# Mutational analysis of a minibinder against a DinB family protein

The target is a DinB family protein from Bacillaceae.

Target sequence: MESKFLRHYIATVAYRAAKAIEDAPENYPEFELGAGVRQPIEILNHMGNVLAYALQSYGYEAEGVTETGSWEGEAERFYQSLEKLDEAVDKGMVPAPLTIEQIIQGPLSDVMTHIGQLYTLRRMAGFPVSKESFIKADIQTGKIKP

Starting binder sequence: MTLIQEIRRFLNSLDDNSENAFILAFKFLELVQKYSEAEDDDDDFSKEEKEEIKELFIELLRRF

The predicted pose of the binder on its target:
């Protein structure tokens, strides 16, 4: 149950993120709302960084601070990081020093908050994400990339 | 409770720092959905209310 639940939650994070990331207009990633708000591409880069941090508890080495240089590159990095996390959980790896609960509460919850930021910025940029009932979504354990 | 009151209460709960981050993330996602509904549906928000909701969401975006 624990592994199946966490893997399904990882797929849920990927599904929700994909709604904001995929089909974004060319001008969305660098949309400037102003007022101290980060651009969408900066938020997506941060989402990847947060997952890279979580992956260290599963034996992955720390990544240097690097930008991929594109929305597509940041998205690919984000999805690949979720795939690595899903694979580690599927293999039954025990994270350390973070616990499974801390990974859910910290990095995965940070990502969910940032997904909300991307949704909000889509709306403010004039390209809102279509409404959806996530309880009814066909989210498949192990399916990360759209 | 009105949507504006819900957003202000959520902002105050961020300052309190007592809520579980998992719970806060999903409360934020719920507010994002309500914002979408307020903008797109037949909800009877005044222009002033819609502007206030937008300003509150800008503040939320700064917090994260």
């Amino acid at each position: 149950m624990e592994s199946k639940f966490l893997r399904h939650y990882i797929a849920t994070v990927a599904y929700r993120a994909a709604k904001a990331i995929e089909d974004a207009p060319e001008n969305y990633p660098e949309f400037e709302l102003g007022a101290g708000v980060r651009q969408p591409i900066e938020i997506l880069n941060h989402m990847g960084n947060v997952l890279a941090y979580a992956l260290q508890s599963y034996g992955y080495e720390a990544e240097g601070v690097t930008e991929t240089g594109s929305w597509e590159g940041e998205a690919e990095r984000f999805y690949q990081s979720l795939e690595k996390l899903d694979e580690a959980v599927d293999k039954g790896m025990v994270p350390a020093p973070l616990t499974i609960e801390q990974i859910i509460q910290g990095p995965l919850s940070d990502v969910m908050t940032h997904i909300g930021q991307l949704y909000t910025l889509r709306r403010m940029a004039g390209f809102p994400v279509s409404k959806e009932s996530f309880i009814k979504a066909d989210i498949q354990t192990g399916k990360i990339k759209p | 409770m009105t949507l504006i009151q819900e957003i202000r209460r959520f902002l105050n709960s961020l300052d309190d720092n007592s809520e579980n981050a998992f719970i806060l993330a999903f409360k934020f996602l719920e507010l994002v959905q309500k914002y979408s509904e307020a903008e797109d549906d037949d909800d009877d928000f005044s222009k002033e209310e819609k502007e206030e909701i937008k300003e509150l969401f800008i503040e939320l975006l700064r917090r994260f």

All structures and effects on binding described here are computed predictions, not measurements.

## 1. Glutamine 33 to phenylalanine and arginine 62 to lysine

Swapping glutamine 33 to phenylalanine and arginine 62 to lysine is predicted to leave an equally good binder. In the binder's second helix, Gln33 only grazes target Glu132, whereas Phe33 rests against target Phe134. In the third helix, Arg62 donates a hydrogen bond to the backbone of target Ala35, which Lys62 merely lies against. The effects may cancel, or both may be small. The starting design remains the incumbent.

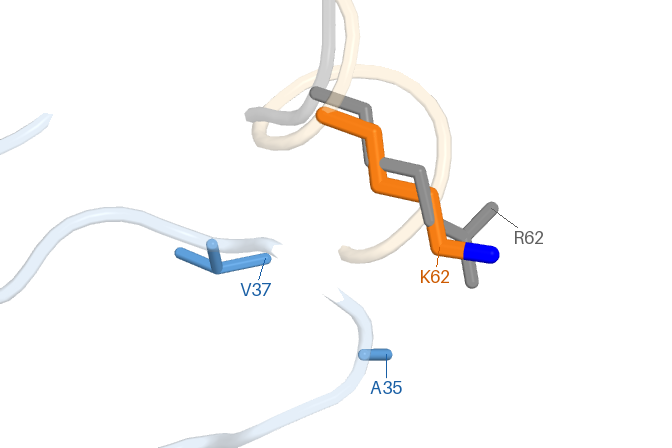
Arginine 62 to lysine, with the old side chain in gray, the new one in orange, and target Ala35 and Val37 in blue. Dashes in these pictures mark polar contacts in a single prediction; a bond that most other predictions lack is treated as absent in the text.

## 2. Serine 36 to glycine

Assessed for binding to the target, the serine 36 to glycine variant is predicted to bind more strongly than the incumbent. Ser36, in the second helix, forms a hydrogen bond with target Arg123. Glycine hardly reaches that arginine, but binder Glu39 now forms a salt bridge with it. Removing the hydroxyl may free Arg123 to settle against a charged partner. This design becomes the incumbent.

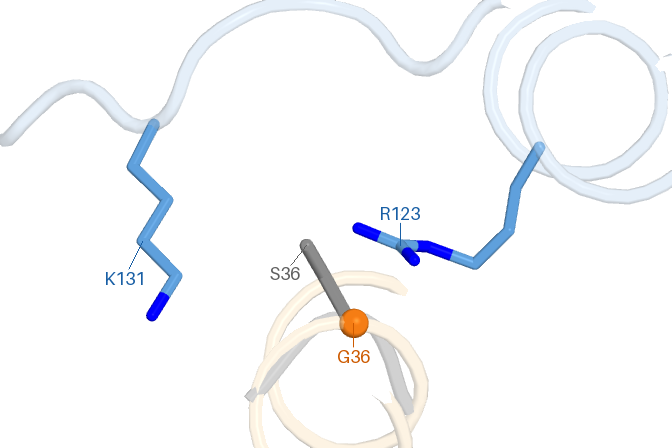
Serine 36 to glycine, shown with target Arg123 and Lys131.

## 3. Leucine 61 to threonine

Introduced into the binder, leucine 61 to threonine severely compromises predicted affinity. From the third helix, Leu61 nestles among target Val37, Gln117, Thr120, Leu121 and Met124. The variant cannot be placed reliably on the target, so its contacts are unknown. Threonine is shorter and branches next to the backbone, and it plausibly underfills this pocket while suiting the helix less well. Leu61 is retained.

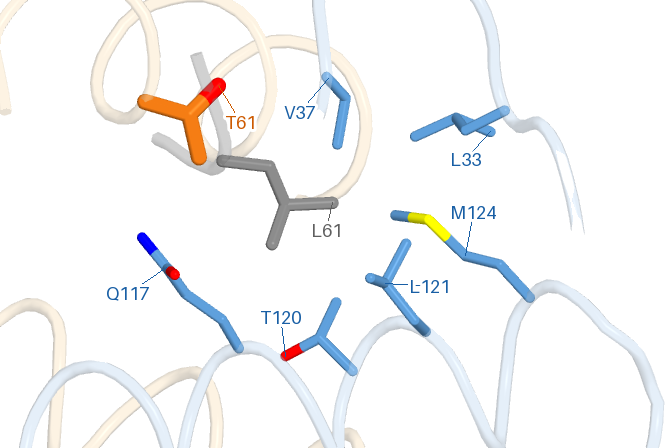
Leucine 61 to threonine, shown with target Leu33, Val37, Gln117, Thr120, Leu121 and Met124.

## 4. Alanine 21 to threonine

Changing alanine 21 to threonine is expected to leave binding about as strong as before. Ala21, early in the second helix, makes only glancing contact with target Gln105 and Ser109. Threonine adds a hydrogen bond to the backbone of Gln105, which may do little more than replace bonds to water. The mutation is not kept.

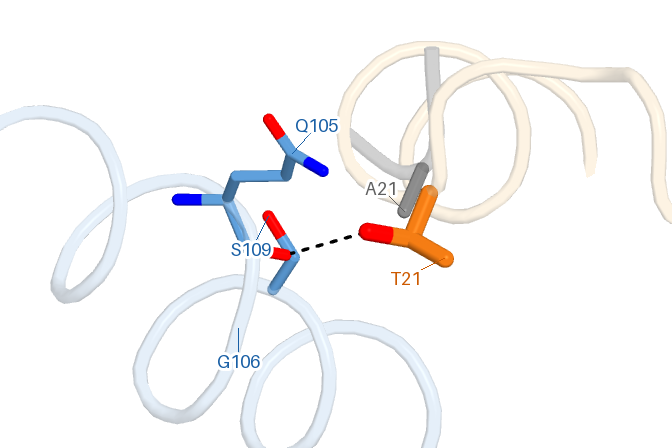
Alanine 21 to threonine, shown with target Gln105, Gly106 and Ser109.

## 5. Phenylalanine 57 to serine

When its binding is computed, the phenylalanine 57 to serine variant binds far less strongly than the incumbent. The ring of Phe57, in the third helix, lies against target Thr120. Serine loses this contact and only brushes target Met124. A small polar group probably leaves a gap where a large nonpolar one covers the target's helix. The incumbent stands.

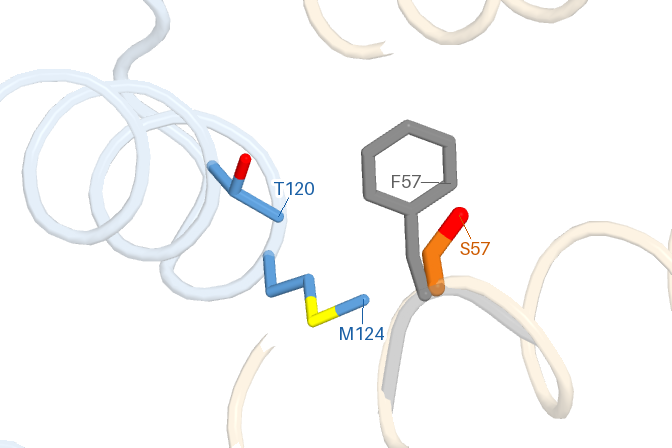
Phenylalanine 57 to serine, shown with target Thr120 and Met124.

## 6. Leucine 29 to glutamate

Placed in the binder's second helix, leucine 29 to glutamate gives a much lower predicted affinity. Leu29 sits against target Met112, whereas Glu29 forms a salt bridge with target Arg16. Binder Asp41 also gains a salt bridge, with target Lys131. These charge pairs apparently cannot repay the lost hydrophobic contact and the cost of drawing a carboxylate out of water. The design is set aside.

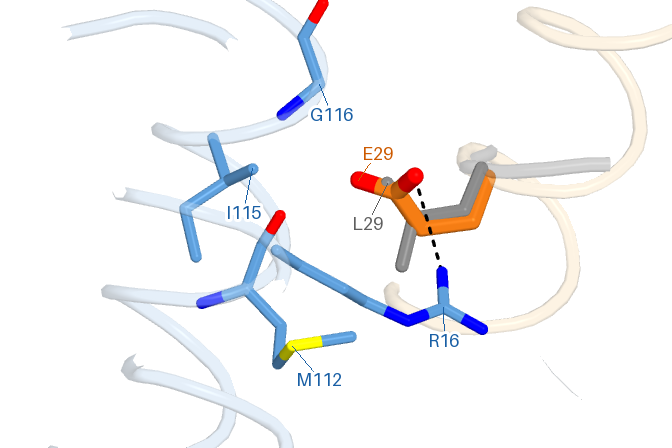
Leucine 29 to glutamate, shown with target Arg16, Met112, Ile115 and Gly116.

## 7. Leucine 29 to proline and leucine 61 to glutamate

Mutating leucine 29 to proline and leucine 61 to glutamate is predicted to leave a far weaker binder. In the incumbent, Leu29 meets target Met112 and Leu61 fills the pocket around target Leu121. No dependable arrangement of the complex emerges for the variant. Proline may distort the second helix, and glutamate would bring charge into a largely nonpolar site, but their contributions cannot be separated. Both leucines stay.

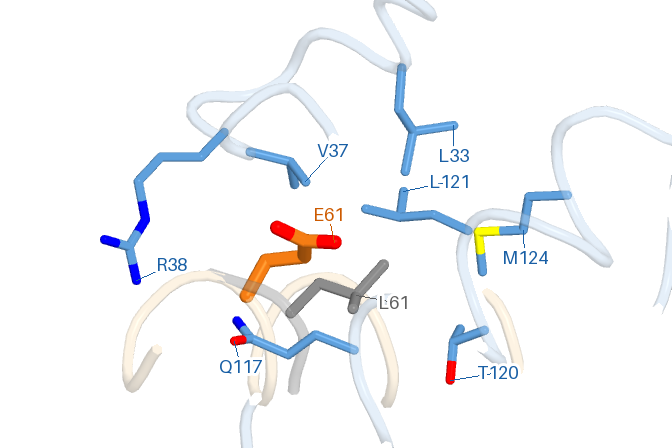
Leucine 61 to glutamate, with the variant superimposed on the earlier design's pose, shown with target Val37, Arg38, Gln117, Thr120, Leu121 and Met124.

## 8. Alanine 21 to lysine and phenylalanine 57 to methionine

Evaluated against the target, the variant combining alanine 21 to lysine with phenylalanine 57 to methionine is predicted to bind more strongly than the incumbent. Where Ala21 scarcely meets the target, the long side chain of Lys21 reaches target Asp110 and forms a salt bridge. Met57 preserves the contact with target Thr120 that serine loses, and binder Ile58 gains a contact with target Leu33. Both the charge pair and a more adaptable nonpolar side chain could help; neither mutation is tested alone. Both join Gly36 in the new incumbent.

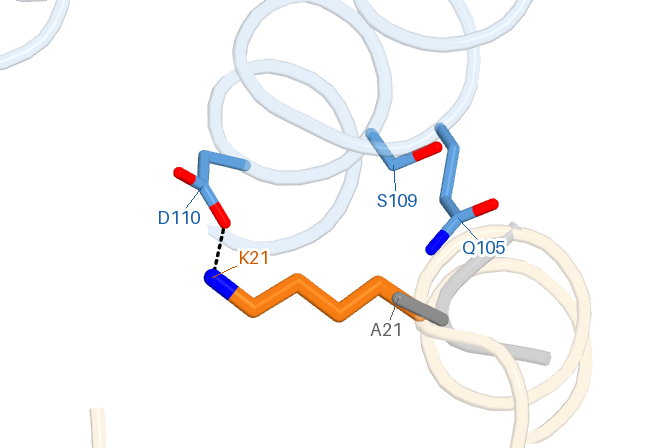
Alanine 21 to lysine, shown with target Gln105, Ser109 and Asp110.

## 9. Leucine 61 to glutamine

Introduced into this incumbent, leucine 61 to glutamine roughly conserves modelled affinity. Gln61 loses touch with target Met124 but still lies among target Val37, Gln117, Thr120 and Leu121. It keeps the hydrogen bond from its own backbone to Gln117 and adds one from its side chain to that residue's backbone. Set beside the threonine result, this suggests that reach and shape matter more here than strict hydrophobicity. The incumbent keeps leucine.

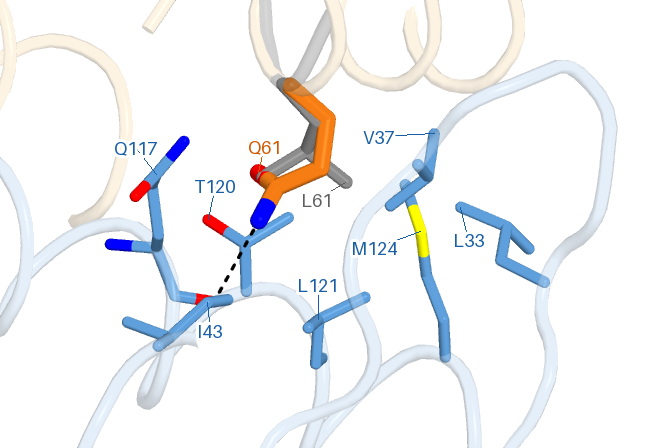
Leucine 61 to glutamine, shown with target Val37, Gln117, Thr120, Leu121 and Met124.

## 10. Glutamate 19 to leucine and leucine 29 to methionine

Swapping glutamate 19 to leucine and leucine 29 to methionine is expected to leave a much weaker binder. Position 19, in a binder loop, has no consistent target contact with either side chain. Met29 keeps leucine's contact with target Met112 and extends to target Arg16.

The surrounding interface also shifts. Binder Ala25 and Val32 gain contacts with target Met112 and Tyr119 respectively, and the backbone of binder Leu60 gains a hydrogen bond to target Gln117. Meanwhile, binder Asn20 loses its packing against target Gln105, and binder Ile58 parts from target Leu33 and Met124. The longer methionine may unsettle the seating of the helices, although an effect of the loop mutation cannot be excluded. Neither is kept.

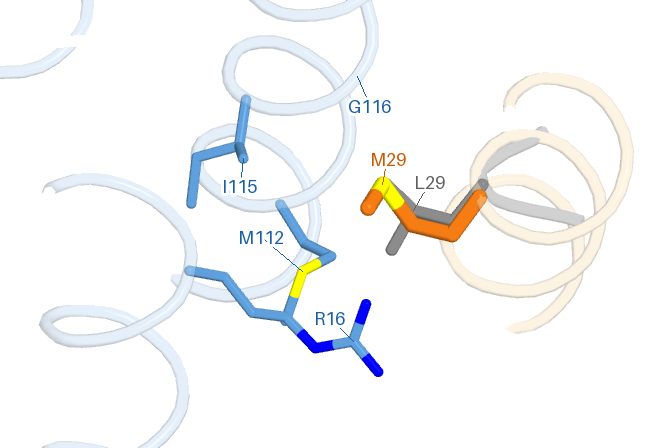
Leucine 29 to methionine, shown with target Arg16, Met112, Ile115 and Gly116.

## 11. Glutamate 37 to aspartate

In the prediction for glutamate 37 to aspartate, the variant binds about as strongly as the incumbent. Either acid forms a salt bridge from the second helix to target Lys131. This flexible lysine lies in a loop and can presumably accommodate the shorter partner. Glu37 is retained.

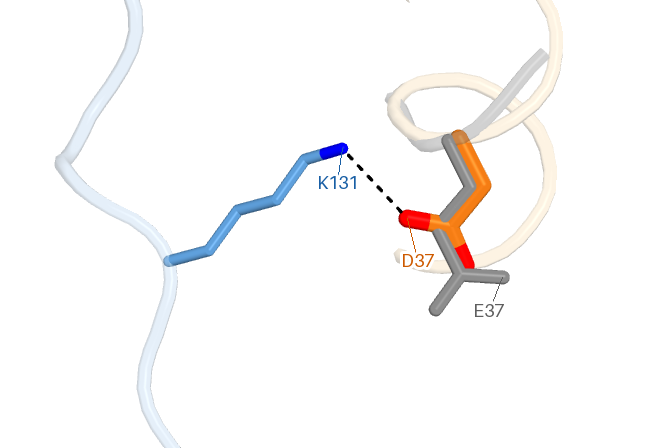
Glutamate 37 to aspartate, shown with target Lys131.

## 12. Phenylalanine 22 to methionine and serine 46 to threonine

Introduced together, phenylalanine 22 to methionine and serine 46 to threonine leave predicted affinity essentially conserved. In the second helix, Met22 rests against target Tyr9 and Ile104 as Phe22 does, suggesting that nonpolar bulk can serve without an aromatic ring. Position 46 lies in a binder loop and makes no lasting target contact in either design. The incumbent is unchanged.

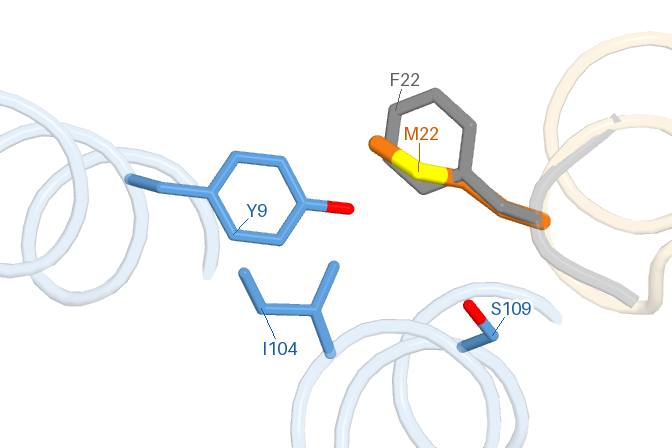
Phenylalanine 22 to methionine, shown with target Tyr9, Ile104 and Ser109.

## 13. Glutamate 39 to glutamine and phenylalanine 64 to leucine

Changing glutamate 39 to glutamine and phenylalanine 64 to leucine is predicted to leave a comparably good binder. In the incumbent's second helix, Glu39 lies against target Arg123 without the salt bridge seen in design 2, and neutral glutamine does the same. At the binder's C terminus, Phe64 contacts target Thr113 and Gln117, and its backbone forms a hydrogen bond to target Arg38. Leu64 keeps only the Thr113 contact, and the backbone bond from binder Leu61 to target Gln117 also disappears. The contacts do not explain why these losses cost so little. Neither mutation is adopted.

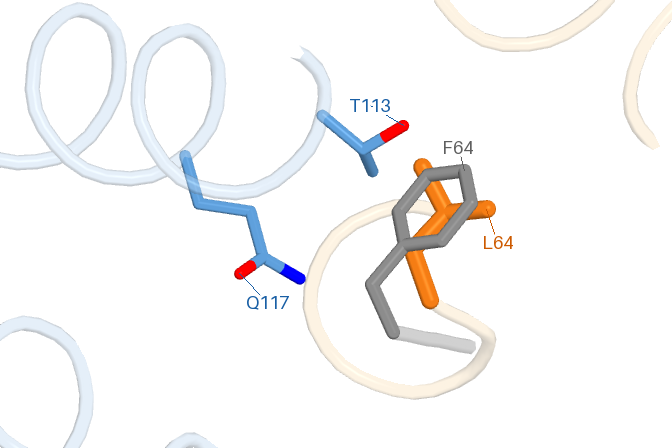
Phenylalanine 64 to leucine, shown with target Thr113 and Gln117.

## 14. Phenylalanine 64 to leucine

Assessed alone, phenylalanine 64 to leucine gives a variant computed to bind about as strongly as the incumbent. The terminal residue again keeps target Thr113 while giving up Arg38 and Gln117, and binder Leu61 again loses its backbone hydrogen bond. Binder Ala25 gains a contact with target Thr113. The terminal ring thus appears dispensable and, by comparison with design 13, so does the charge at position 39. Phe64 stays.

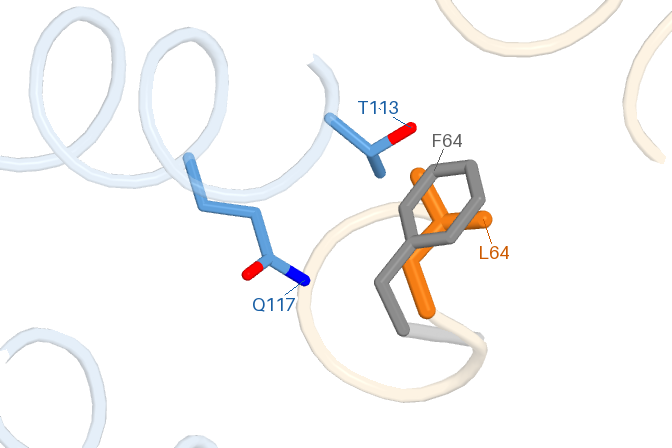
Phenylalanine 64 to leucine as a single mutation, shown with target Thr113 and Gln117.

## 15. Arginine 62 to lysine

Introduced by itself, arginine 62 to lysine largely conserves predicted affinity. As in design 1, this third-helix residue loses its hydrogen bond to the backbone of target Ala35 but stays in contact with that residue. The bond therefore seems to contribute little. The incumbent keeps arginine.

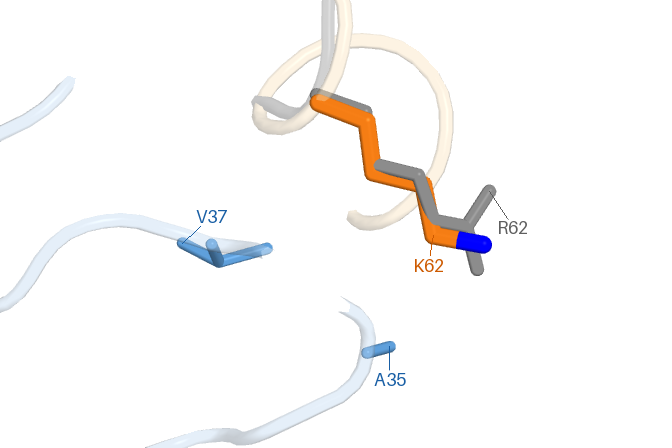
Arginine 62 to lysine, shown with target Ala35 and Val37.

## 16. Lysine 54 to arginine

Swapping lysine 54 to arginine is expected to leave an equally good binder. Both side chains lean from the third helix onto target Met124. The contact probably uses the aliphatic stem they share, making the kind of charged tip unimportant. Lys54 is retained.

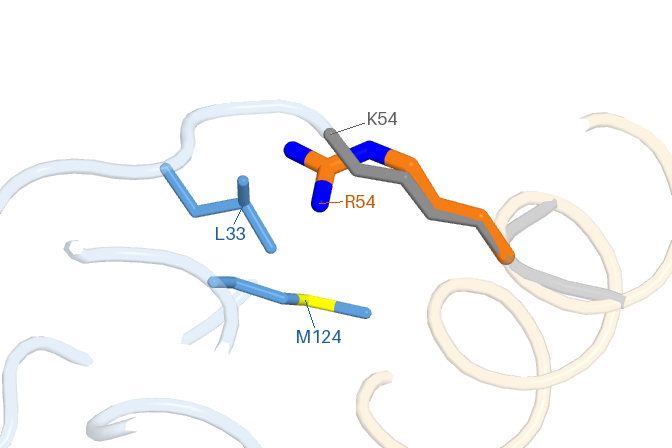
Lysine 54 to arginine, shown with target Leu33 and Met124.

## The final design and the target's preferences

The best overall is design 8, which carries serine 36 to glycine, alanine 21 to lysine and phenylalanine 57 to methionine. It is predicted to bind far better than the starting design, and its interface is modelled with confidence.

Final binder sequence: MTLIQEIRRFLNSLDDNSENKFILAFKFLELVQKYGEAEDDDDDFSKEEKEEIKELMIELLRRF

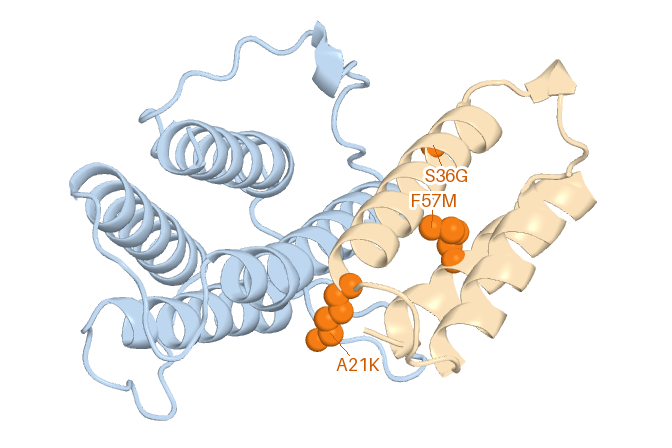
The final complex, with the target in pale blue, the binder in pale orange, and side chains that differ from the start as orange spheres.

The predictions favor a closely fitted, mostly nonpolar core on the binder's second and third helices. They prefer leucine at position 29 against target Met112, a large nonpolar residue such as methionine or phenylalanine at 57 against target Thr120, and leucine or glutamine at 61 in the pocket around target Leu121. Either phenylalanine or methionine suits position 22, beside target Tyr9 and Ile104. Binder Ala25, Phe26, Phe28, Val32, Tyr35 and Ile58 extend this surface, although their alternatives are untested.

Around the core, the favored design has glycine at 36 and complementary charges: Lys21, introduced alongside Met57, faces target Asp110, Asp40 faces target Arg123, and either acid at 37 can pair with target Lys131. Binder positions 39, 54, 62 and 64 accept conservative mutations with no clear predicted gain.

The predictions disfavor short polar residues at 57 and 61, and every design that replaces Leu29, including the one that also puts a charge at 61. A new salt bridge is not expected to make up for lost packing in the core.